Client: The target is a short subunit dehydrogenase, possibly just one domain of it: MNFKDKVVIVTGGGQGIGRCIAQTFASKGAKVVIAEIDDEAGLENEEYIRKNGGEALFVHTDVALEEDVKNMVNKTIETYGKIDILINNAGIGSGGTIYTILSQ

The starting nanobody, numbered sequentially along its chain, is: QVQLQESGGGLVQAGSSLRLACAATGSISDIWIMGWYRQAPGKQRGMVAIIQSFGRAVYADSVKGRFTISRDNAKNTVYLQMNSLKPEDTATYYCHAKVKNAGLGPGEFDKYWGQGTQVTVSS

Predicted complex (target, then binder):
Amino acid sequence: MNFKDKVVIVTGGGQGIGRCIAQTFASKGAKVVIAEIDDEAGLENEEYIRKNGGEALFVHTDVALEEDVKNMVNKTIETYGKIDILINNAGIGSGGTIYTILSQ
Amino acid sequence: QVQLQESGGGLVQAGSSLRLACAATGSISDIWIMGWYRQAPGKQRGMVAIIQSFGRAVYADSVKGRFTISRDNAKNTVYLQMNSLKPEDTATYYCHAKVKNAGLGPGEFDKYWGQGTQVTVSS
């Protein structure tokens, strides 16, 4: 409800806190892109969200690699048409998660 | 308990094709991920291809366009079609599965590995 029709990218979204963030956004109506370097974890979380009636797409992403970040953006736009929110969770230390709201 | 049985390996010439199969047997609940990993001598085991129950697959870059993974959920079987084989594809191929067995909590899976099947590609 709160995030219906929003497109949210979660980096590190296949594991740990990122996994929970991705699942929570999806449960609130968001379309979630799971940007994750671990293919099994990413694909598994995509399956979890889809089995629970949500929308998600796993994209293999090493955030340190520009090519991967470009591919992440391209796949998101190809699949969902836009990017509304970026949760920059990958590479975040124990201090927390940073997010950016992207203006359309 | 789930057991994974691989078949279809062998010795072939470069440029040939092989089809691997892996059947899951035993007390099978909900298999979420199935796939193939490989290990050449002196190297670490690496992902070749994995596939979710909805049919979405992920491939290692080195096999994209040559290998195709598929699964038959009714038979709990995963297949790997390997075309245009190269000597660098020589490895032991291991079937892998993540299973949501009864009694596991959220995010928990049991992981299973086959014994491996040898693929040798000669020039």

Consultant: All structures and binding outcomes here are computed predictions, not measurements.

Client: The first step is R56I, in the binder's CDR2. R56 forms a salt bridge with target E46 and hydrogen-bonds to the backbone of target F58. Is the variant predicted to hold on more tightly?

Consultant: Seemingly not; its grip loosens greatly, and no reliable pose emerges. Isoleucine can supply neither polar interaction, which probably explains the loss.

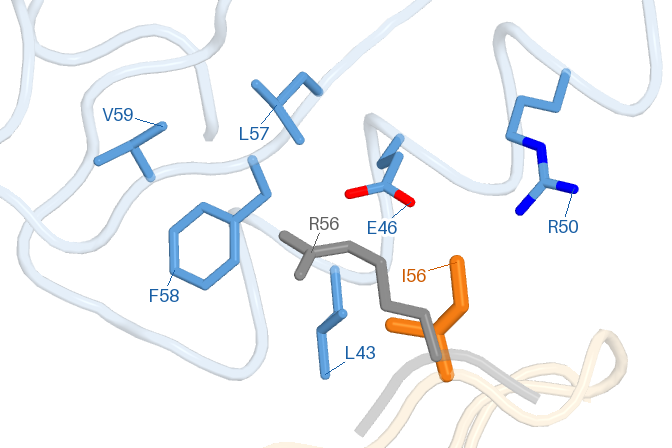
R56I near target E46 and F58, with the old side chain gray, the new one orange and target residues blue. These views use one predicted model apiece and draw its polar contacts as dashes; the text counts only contacts that most of the models share.

Client: W32Y changes a CDR1 tryptophan resting against target E47, Y48 and K51. In what direction, if any, would it move predicted binding?

Consultant: Upward, so W32Y enters the parent sequence. Tyrosine keeps those partners, and binder S53 gains a hydrogen bond to target K51, though some other CDR2 contacts lapse. A smaller, more polar ring may suit this charged helical surface.

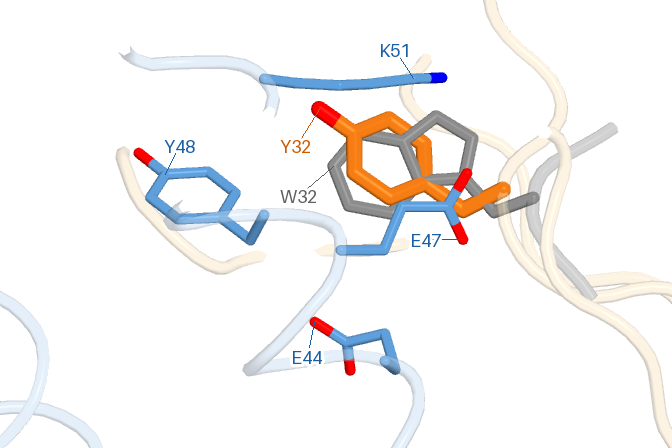
W32Y beside target E47, Y48 and K51.

Client: F54 in CDR2 lies against target E47, R50 and K51. Is predicted binding diminished in the F54I variant?

Consultant: No, it is about the same, and the parent sequence keeps F54. Isoleucine covers the same residues, suggesting that a nonpolar side chain can serve here without a ring.

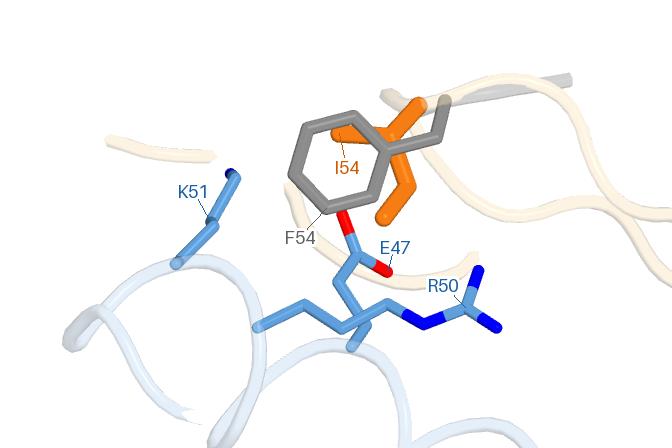
F54I beside target E47, R50 and K51.

Client: Y32V replaces the tyrosine touching target E47, Y48 and K51. Does the modelled grip tighten?

Consultant: Seemingly not; it loosens. Valine only grazes target E44 and E47, and binder K98 loses its salt bridge to target E40. Valine is probably too short to span the surface a ring covers.

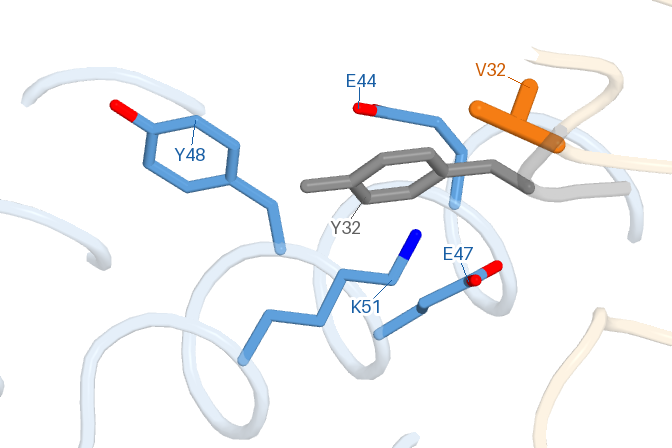
Y32V with target E44, E47, Y48 and K51.

Client: Which way would Y32K, replacing that same ring, move computed binding?

Consultant: Sharply downward, with no dependable placement on the target. Lysine lacks a flat face and might bring positive charge near target K51. The parent sequence keeps Y32.

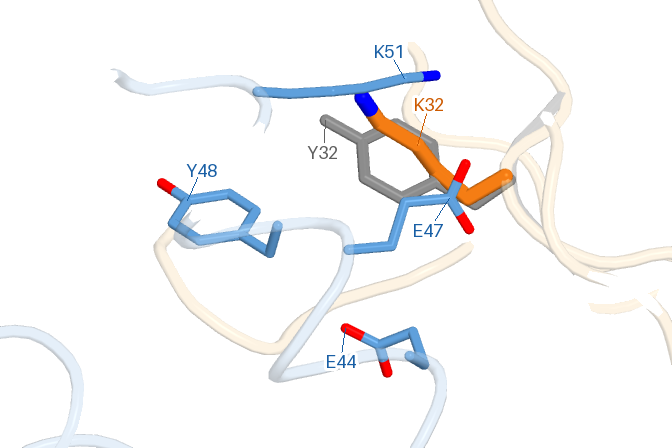
Y32K laid onto the parent sequence's pose, near target E47, Y48 and K51.

Client: Q52 in CDR2 touches target L43 and E47, and hydrogen-bonds to E46 and the L43 backbone. Does Q52L diminish predicted binding?

Consultant: Yes, severely, and the binding arrangement becomes uncertain. Leucine cannot make those hydrogen bonds, but without a trustworthy pose I cannot tell whether that matters or its shape simply fits poorly.

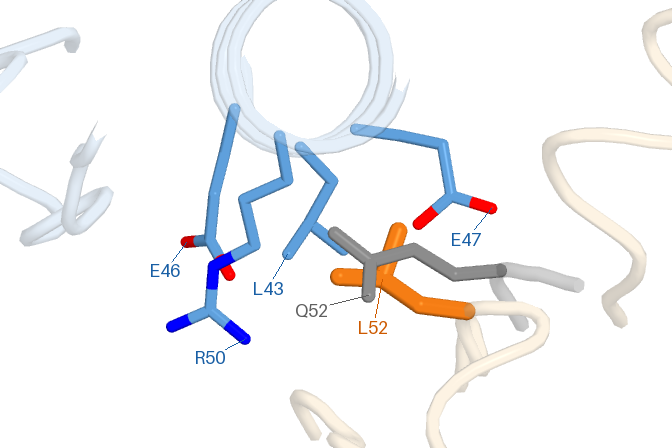
Q52L near target L43, E46 and E47.

Client: I50, also in CDR2, sits against target D39, E40 and L43. Is the I50Y variant expected to hold on more tightly?

Consultant: Seemingly not; its grip is far looser, with no convincing pose. Tyrosine may be too bulky for the space that isoleucine fills beside L43.

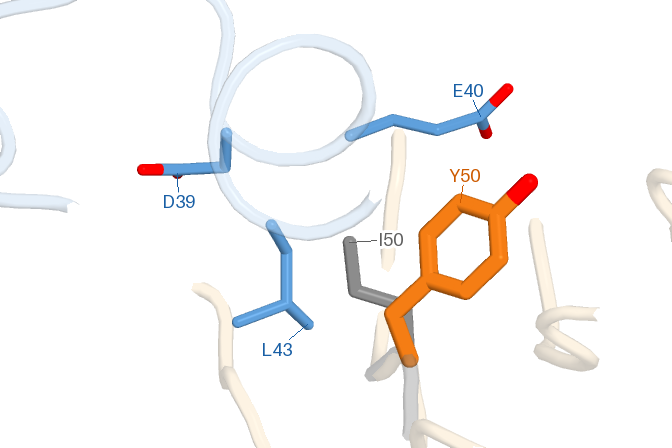
I50Y laid onto the parent sequence's pose, near target D39, E40 and L43.

Client: F109L changes a CDR3 residue that leans on target E44. Where does predicted binding go?

Consultant: Upward, and F109L joins W32Y in the parent sequence. Leucine still meets E44, while the backbones of binder I31, I33 and G107 gain hydrogen bonds to target K51, E47 and Y48, respectively. Binder S53 loses its bond to K51. The smaller side chain may let the loops settle closer.

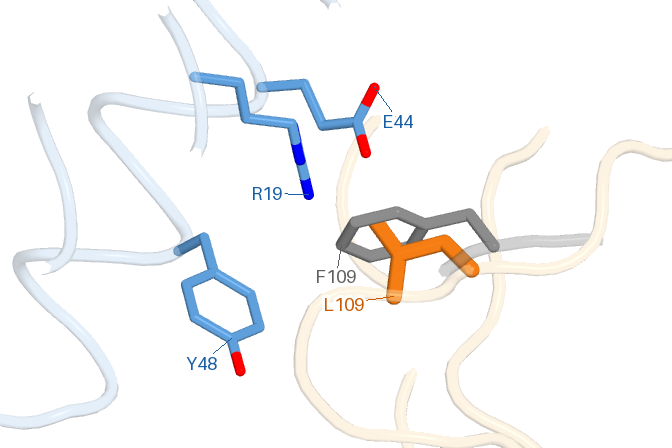
F109L with target R19, E44 and Y48.

Client: L109P replaces that leucine against target E44. Is modelled binding diminished?

Consultant: Yes, greatly. Proline makes no lasting contact with the target, binder D30 loses its salt bridge to target K51, and the backbone bonds from binder I31 and I33 disappear. Proline's constrained backbone probably reshapes CDR3, so L109 stays.

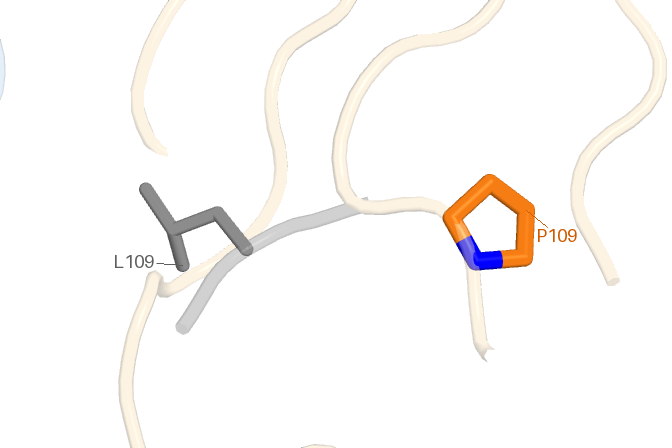
L109P with the old binder laid onto the new pose, and no target residue close enough to draw.

Client: F54D puts an acid where phenylalanine covers target E47, R50 and K51. Does the predicted hold strengthen?

Consultant: Seemingly not; it weakens. Aspartate only brushes E47 and R50, and binder R56 ends up near the like-charged R50. Despite the positive neighbors, this site seems to favor nonpolar contact with the carbon stems of their side chains.

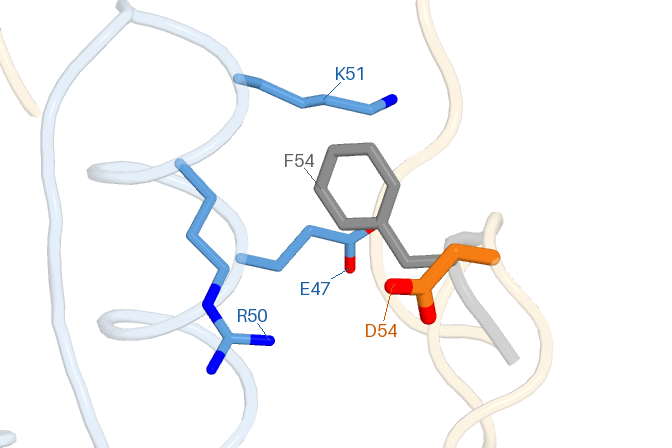
F54D beside target E47, R50 and K51.

Client: S53 in CDR2 hydrogen-bonds to target E47 through both backbone and side chain. How would S53V move computed binding?

Consultant: Steeply downward. The backbone bond survives, but the side-chain bond goes, as do the links from binder D30 to target K51 and binder I33 to target E47. Serine's small hydroxyl probably helps hold E47 in place.

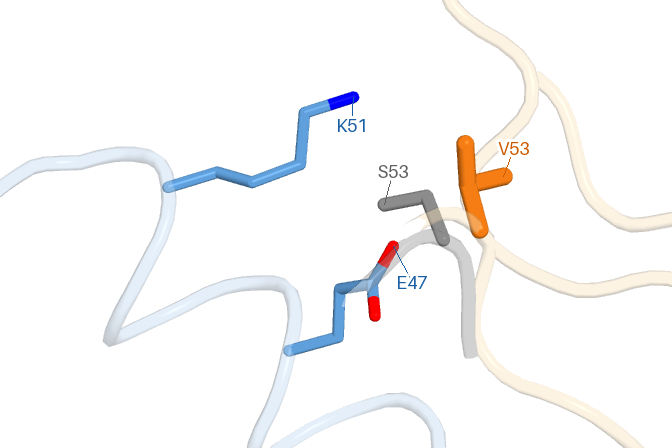
S53V beside target E47 and K51.

Client: F54K places a positive charge where the ring meets target E47, R50 and K51. Is predicted binding diminished?

Consultant: Yes, diminished. Lysine finds no stable partner, and binder I31 and I33 lose their backbone bonds to the target. Both charges fare worse here while isoleucine is tolerated, which points to a need for nonpolar packing.

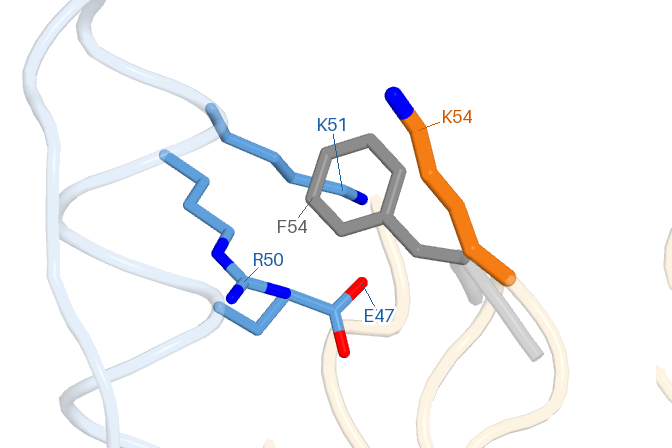
F54K near target E47, R50 and K51.

Client: S53N exchanges the serine bonded to target E47 for another polar residue. Does this variant grip more tightly in the model?

Consultant: Seemingly not; its grip loosens greatly. Asparagine touches target K51 and keeps the backbone bond to E47, but its side chain makes no such bond. As with valine, binder I33 also lets go of E47. Polarity alone appears insufficient without serine's size and geometry.

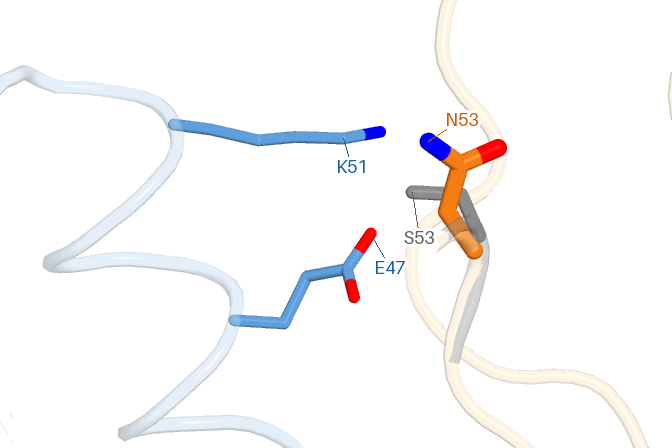
S53N beside target E47 and K51.

Client: H96 in CDR3 touches target E40 and hydrogen-bonds to it. In what direction would H96W shift predicted binding?

Consultant: Downward. Tryptophan keeps the contact but loses the hydrogen bond, and a new salt bridge from binder K111 to E40 does not make up the difference. Histidine probably positions its donor better, so it stays.

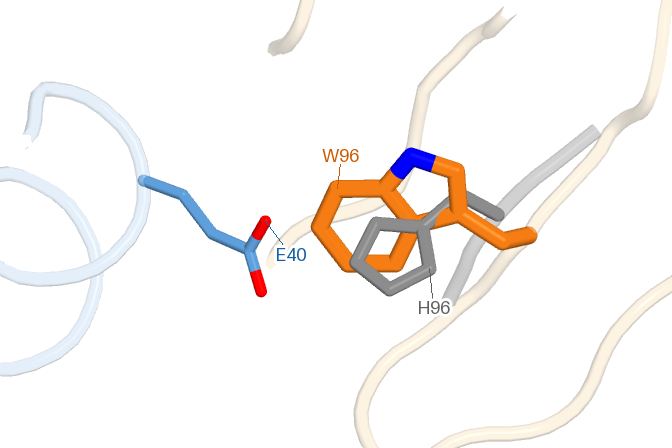
H96W beside target E40.

Client: R56W replaces the arginine that touches target L43, pairs with E46 and bonds to the F58 backbone. Is computed binding diminished?

Consultant: Yes, drastically, and no credible pose remains. Like isoleucine, tryptophan is uncharged, so arginine's charge and long reach from helix to strand look important.

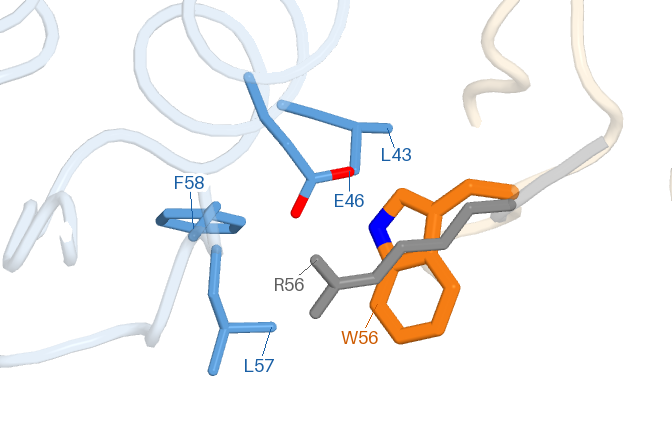
R56W laid onto the parent sequence's pose, near target L43, E46 and F58.

Client: Q52I replaces the glutamine that touches target L43 and E47 and bonds to E46 and the L43 backbone. Is the variant predicted to hold on more tightly?

Consultant: Seemingly yes, and Q52I enters the parent sequence. Isoleucine nestles against L43, E46 and E47, and binder V58 regains contact with target F58, although the backbone bonds from binder I31 and I33 lapse. Glutamine's hydrogen bonds therefore seem dispensable. Since leucine fares so poorly, branching close to the backbone may be what fits, though the contacts do not settle this.

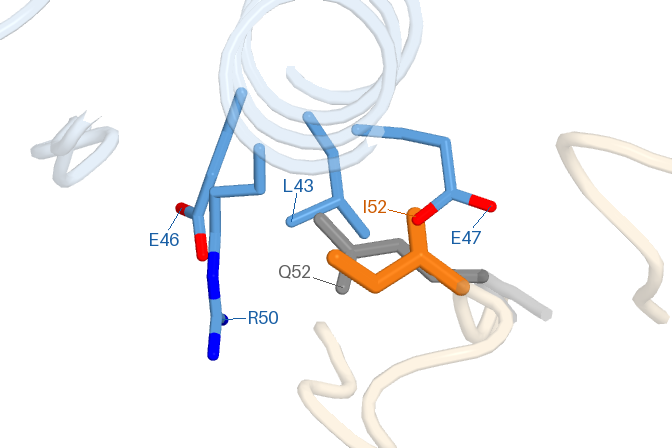
Q52I beside target L43, E46 and E47.

Client: Which design comes out best overall?

Consultant: The one carrying W32Y, Q52I and F109L, which has a confidently modelled interface and is predicted to bind far better than the start: QVQLQESGGGLVQAGSSLRLACAATGSISDIYIMGWYRQAPGKQRGMVAIIISFGRAVYADSVKGRFTISRDNAKNTVYLQMNSLKPEDTATYYCHAKVKNAGLGPGELDKYWGQGTQVTVSS

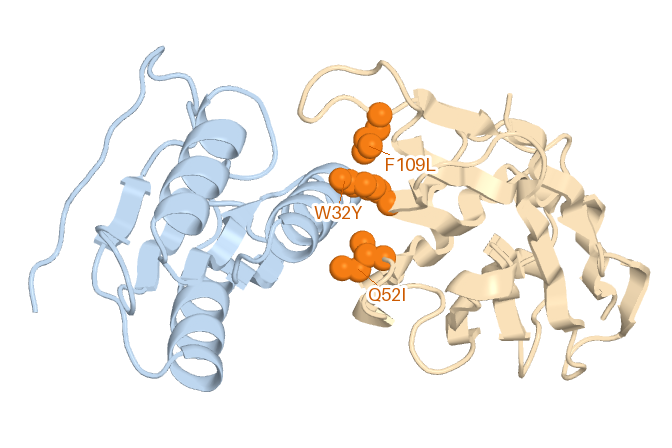
The final complex, with the target pale blue, the binder pale orange and side chains differing from the start as orange spheres.

Client: What does this target want from a binder?

Consultant: The predictions favor covering its helix from D39 to K51 with well-fitted nonpolar side chains, backed by precise polar contacts. On the binder, that means an aromatic at 32, preferably tyrosine, over target E47, Y48 and K51; isoleucines at 50 and 52 around target L43; phenylalanine or isoleucine at 54; and leucine at 109 against target E44.

For polar contacts, they favor binder S53 at target E47, binder R56 at target E46 and the F58 backbone, and binder H96 at target E40. Binder D30 and K98 also form salt bridges, to target K51 and to E40 and E44 respectively, though neither is varied here.

The predictions disfavor valine or lysine at 32, tyrosine at 50, leucine at 52, larger residues at 53, either charge at 54, hydrophobic replacements at 56, tryptophan at 96 and proline at 109. Even on this highly charged surface, shape appears to matter as much as charge.